A minibinder for ATP synthase subunit delta

A surface that mixes leucines and prolines with charged side chains poses an awkward problem: a binder has to cover the nonpolar patches without stripping water from charges it cannot pair. Such is the site here, on ATP synthase subunit delta from Propionibacteriales, and the binder is a helical protein of 89 residues. All structures and binding outcomes below are computed, not measured.

Target sequence: MRGSSARSQQTLLERVDTRVEDGADPEVLGDELFAVVEVLDAQPVLRRLLSDPASSEQAKRGMVNHLFGTGDKGLIRSLLSRDEGKVSGPTVELLGDAAALRWHSTRDLPDALERAGITAYLASAERAGQLDEVEDELFRFGRVVHGDPELRAAVGNRSLPVSQRRDLVDALLSGPALPATVALARQAAVGRHGSFETTLEDTGELAAQRRDRLVATVTSAIELGEAERNRLAEALGRYYGRQLHVNVVVDPRLMGGLTVQVGDDVIDGSVSGRLEDARRRISG

Starting binder: MDRDERIVRAKVEEVRRLLRNGSPEEVAAEVYTVLAKAFRENERLAERVAAELVALFREDGNEDLAEVAAESVRRVARVYEEFDPRRRR

The predicted pose of the binder on its target:
């Protein structure tokens, strides 16, 4: 994934975290994003229309809401396996956000949405204190598959129906493994990106990266918009030399400015000065 | 008919239906799925389903699939052993 698509994907993944923090159910979100990816894989014209920069954001959001948010569409109903054939409001909003971003190729949008669904499940595991265990389970299942040519063939043979490959993964893991592990391994069985084993390895690396990311808590007198949160994350990332996730805590009693805590560290005056300079550039 | 016998018959019938129209690879994957589901109930139930599938495939003249059925319970058990917390020591 190149250039503008990589930036757009990162923006989308940050919006997944924001919506989960704002109350979206991350497992519902992840499941629905995987279902939407399946629809887009099967519908090249839709994929192109949603990726087209010539269409207005309003037109793309209307299309997303019509196709995925109002229900009772034959194609989407069968793929979503839902009574009304629709996805939740937070998923409709994320899809609209994704369609409004810039994508280099039509394949990049569904690839980013799949990564967003993975991110939602990792956020779910993290909130449950299970992220380390999910990472370990993905690694262990990858080793089992690697050591068993018959299992590797059954989960990875693209001549088998996708539903059959997913059902096998579910049958093997639903008792012994955590729900997030089962969901992520089921998605790996779709085979969108090389081998089943490689997909599990890549997913495990995403879990490890999420475990090790820096988290900054920013206390502000007022709510910060999503654009301001992203600009602060960039400024703090430049300061620390690493990517950060920014959590905002609103405290109306704060008399102005921002306070920042990263882990156990509280930002001193010289760092606060550099953050204020970056905030002024963002606001200006 | 008791509960276990009903389950065994249902699992064998799922595979029998696929055997008529499915590729050998599709049938093998279904055997694996059916045995994993039975194993989740208990290992003895999975062994009984596997024995019936071996008989089905040998009657049909399909020794390759009979071998798959005969070995799949051990393969499923290996997955469960890898995920048993008591065995991670």

Helix 2 of the binder lies along the target from L160 to L172, while helix 4 reaches over to the target's F141 and P176. Each design carries one mutation on the parent, meaning the best binder so far.

Against the target, the E26M form is predicted to perform on a par with the parent. Binder E26, on helix 2, rests against target L160 and P161 and hydrogen-bonds through its backbone to Q164. Methionine does all the same things, so the charge seems dispensable. As with any tie, the parent is retained.

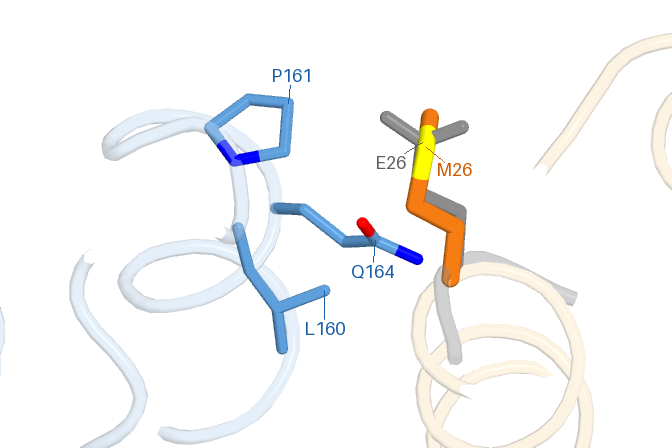
E26M beside target L160, P161 and Q164, with the old side chain gray, the new one orange and target residues blue. Throughout, dashed lines are the polar contacts of just the one model drawn; the text goes by what most predictions agree on, which may be fewer bonds.

The R88Q variant is computed to bind about as strongly as the parent. In the binder's tail, R88 lies near another positive charge, target R140. Glutamine removes that pairing but finds no lasting partner, and any repulsion relieved is apparently small.

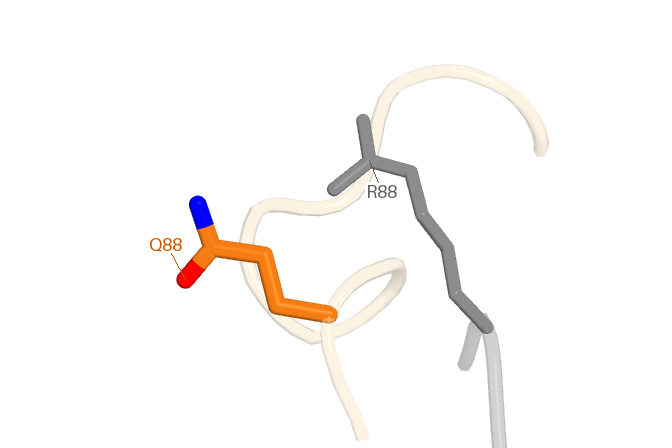
R88Q, with the old binder overlaid on the new pose and no target residue near enough to draw.

With Y80R, the binder likely ranks alongside the parent. Tyrosine and arginine both lean on target P176 from helix 4, which suggests that this contact does not require an aromatic ring.

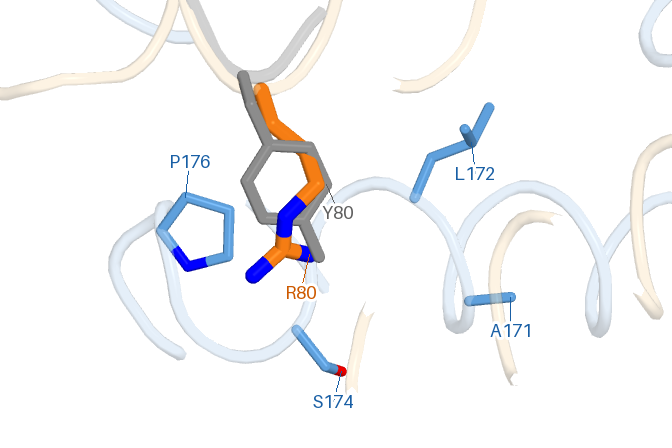
Y80R with target A171, L172, S174 and P176.

Per the model, R78F probably leaves recognition of the target intact. This helix 4 arginine only grazes target G147 and D148, and phenylalanine just brushes V144 instead, presumably burying too little surface to matter.

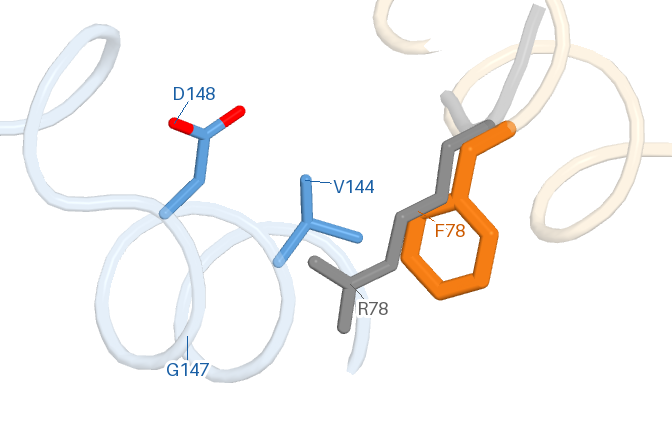
R78F with target V144, G147 and D148.

Take K37Y next: it leaves predicted binding about the same. From helix 2, tyrosine keeps the lysine's contact with target A171 and adds a hydrogen bond to D167. Binder K11 also gains a salt bridge to target D167, and binder E30 a hydrogen bond to target Q164. These bonds may do little more than replace bonds to water.

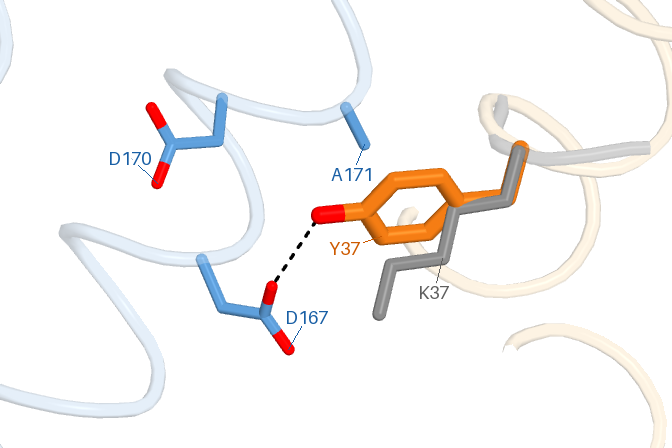
K37Y with target D167, D170 and A171.

The R75H form performs worse than the parent in the prediction. The arginine on helix 4 lies against target E150, whereas histidine contacts D148. Both target residues are acidic, and a shorter, mostly neutral side chain plausibly suits them less well than a long cation. The arginine stays.

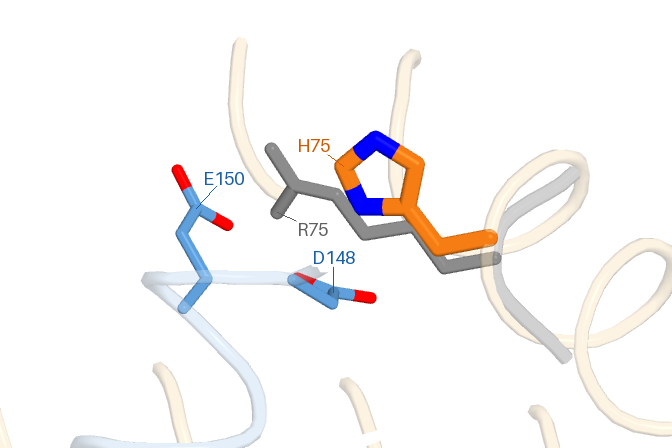
R75H with target D148 and E150.

For E26S, modelled binding is about as strong as the parent's. Serine gives up the packing against target L160 and P161, but keeps the backbone hydrogen bond to Q164 and gains further hydrogen bonding to it. The gain may offset the loss, or the packing may simply be worth little.

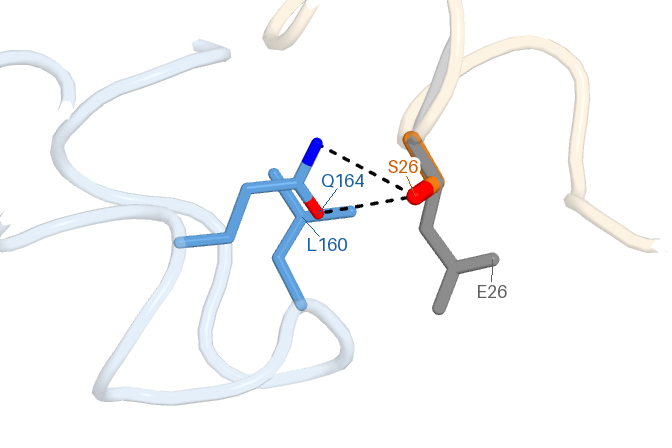
E26S with target L160 and Q164, the old binder overlaid on the new pose.

With E26D, the design likely ranks far below the parent. Aspartate retains the contact with target L160 and the backbone bond to Q164, losing only P161. That hardly explains the drop, since serine loses P161 too. Perhaps a carboxylate held so close to the backbone is costly to desolvate or unsettles the helix.

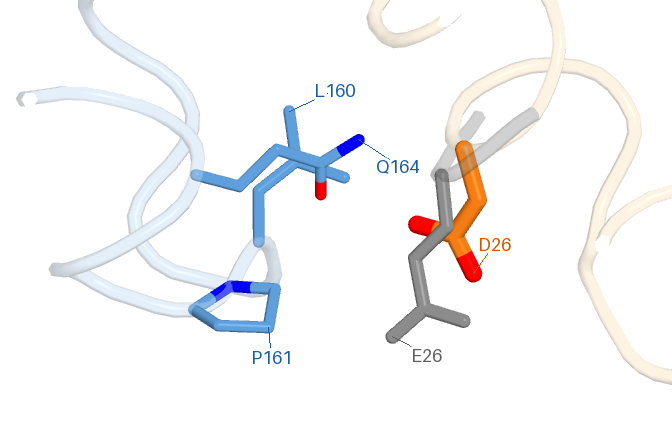
E26D with target L160, P161 and Q164.

According to the model, E82A probably enhances recognition of the target. The helix 4 glutamate sits against target V144 and makes a backbone hydrogen bond to R140; alanine only skims both. Elsewhere, binder R40 and Y80 gain contact with target G175, and binder R87 makes a backbone hydrogen bond to R140. Meanwhile, binder Y32 loses its hydrogen bond to target D148, and binder F83 its contact with R140. The small, helix-favoring residue may let the interface settle differently. This design becomes the parent.

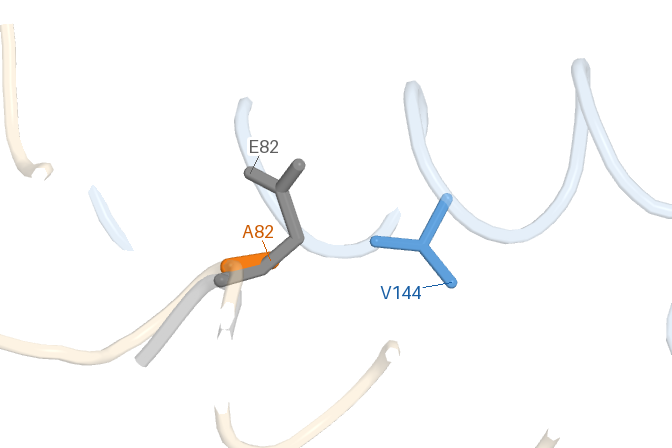
E82A with target V144.

Now consider R75E, which hurts predicted binding. In the new parent, binder R75 forms a salt bridge with target D148 and lies against E150. Glutamate instead puts a negative charge beside both. Together with the histidine result, this argues that the patch prefers a cation, and R75 is kept.

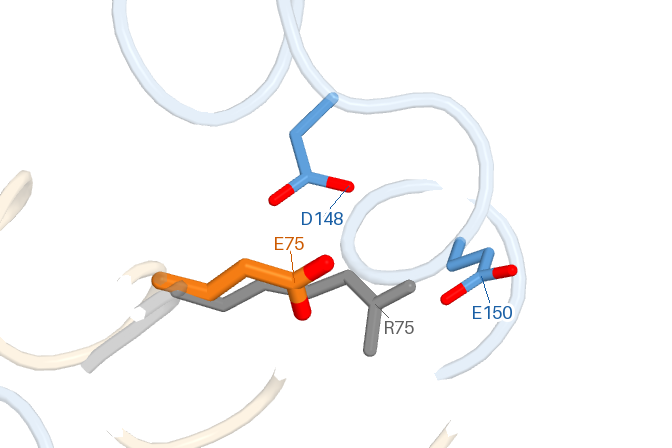
R75E with target D148 and E150.

Against the target, the L18F form is expected to match the parent. From helix 1, leucine scarcely reaches target Q164, while phenylalanine presses against it. However, binder A29 loses its own contact with Q164, and binder R88 comes off target E137, so the larger ring seems merely to trade contacts.

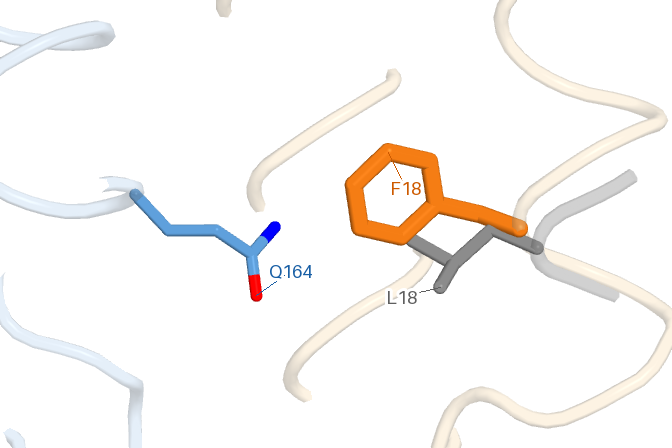
L18F with target Q164.

The Y32I variant is predicted to bind more strongly than the parent. On helix 2, tyrosine touches target L151, L168 and L172, and isoleucine keeps the first two. Binder K37 gains a salt bridge to target D167 and binder V68 meets target E150, although binder E30 now sits near the like-charged D167. The tyrosine has already lost its hydrogen bond in this parent, so a compact aliphatic group may fit the leucines better and let its neighbors engage. Y32I is carried forward with E82A.

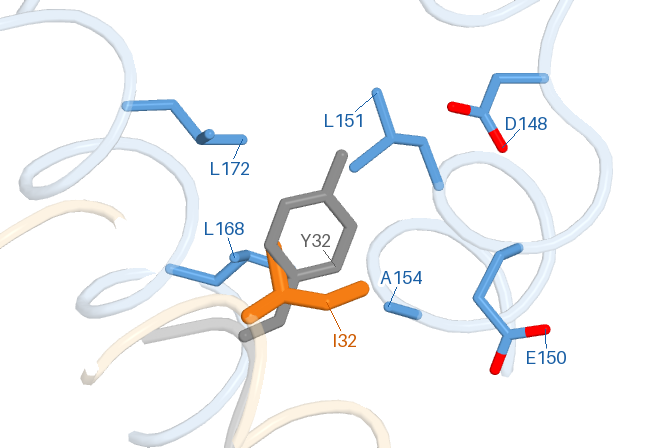
Y32I with target D148, E150, L151, A154, L168 and L172.

With A29V, the binder likely stays level with this new parent. Valine extends the helix 2 contact from target Q164 to A154 and L168. At target D167, though, the packing of binder T33 and the salt bridge from K37 disappear, as does the unfavorable approach of E30. These changes may roughly cancel.

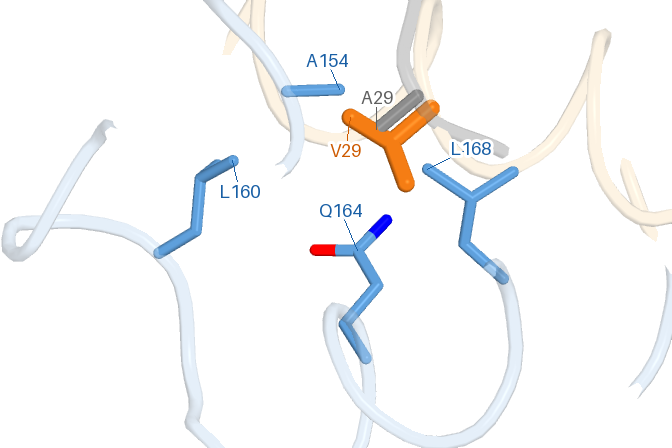
A29V with target A154, L160, Q164 and L168.

Per the model, E30K probably makes little difference to recognition. The mutation removes the helix 2 negative charge near target D167, and binder A29 picks up target A154. Yet the lysine only brushes target Q164 and forms no salt bridge, and the original repulsion seems to cost little.

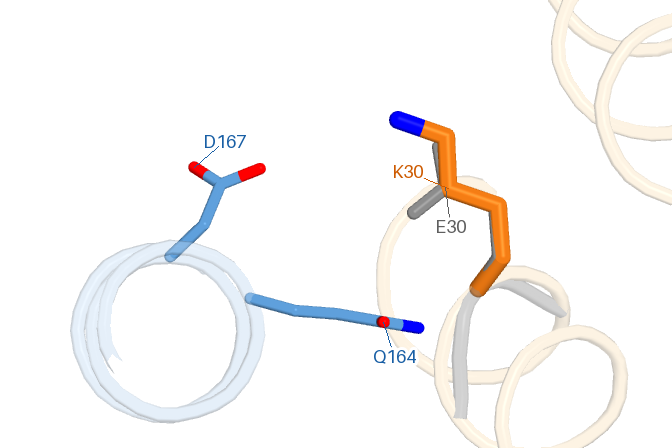
E30K with target Q164 and D167.

Consider E26M again, now alongside E82A and Y32I: predicted binding is essentially unchanged. Methionine preserves the contacts with target L160, P161 and Q164. Binder T33 and K37 let go of target D167, and binder E30 no longer crowds it, again suggesting that this cluster has little net value.

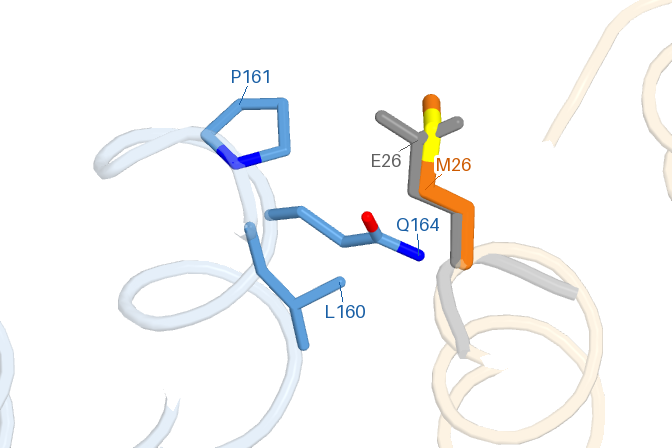
E26M with target L160, P161 and Q164.

The best design overall carries E82A and Y32I, and it ranks far above the start in predicted binding, with a confidently modelled interface.

Final binder: MDRDERIVRAKVEEVRRLLRNGSPEEVAAEVITVLAKAFRENERLAERVAAELVALFREDGNEDLAEVAAESVRRVARVYEAFDPRRRR

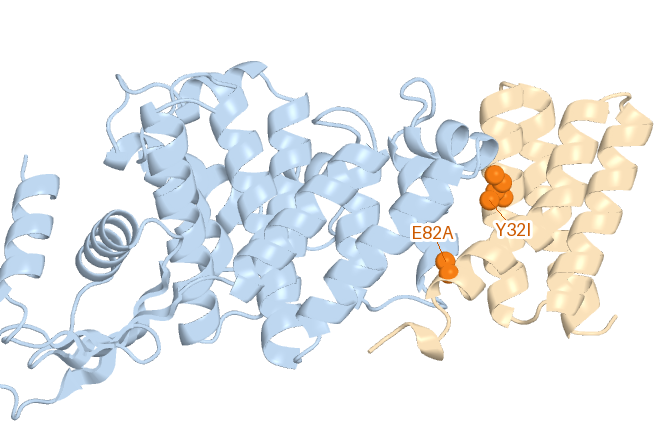
The final complex, with the target pale blue, the binder pale orange and the side chains changed by E82A and Y32I as orange spheres.

For this target, the predictions favor a nonpolar center flanked by matching charge. Binder I32, T33 and A36 cover the patch formed by target L151, L168, A171 and L172, with isoleucine preferred over tyrosine at 32, at least once 82 is alanine. Binder F83 nestles among target F141, L173, P176 and A177, though no mutation tests its importance. Position 82 does better with a small neutral side chain than with glutamate, and position 75 does best with arginine facing target D148 and E150. Position 26 accepts glutamate, methionine or serine, each keeping the backbone bond to target Q164.

The substitutions to avoid are histidine or glutamate at 75 and, above all, aspartate at 26. Larger or aromatic side chains at 18, 29, 37 and 78, or relief of like charges at 30 and 88, bring no predicted gain, even where the local contacts look improved.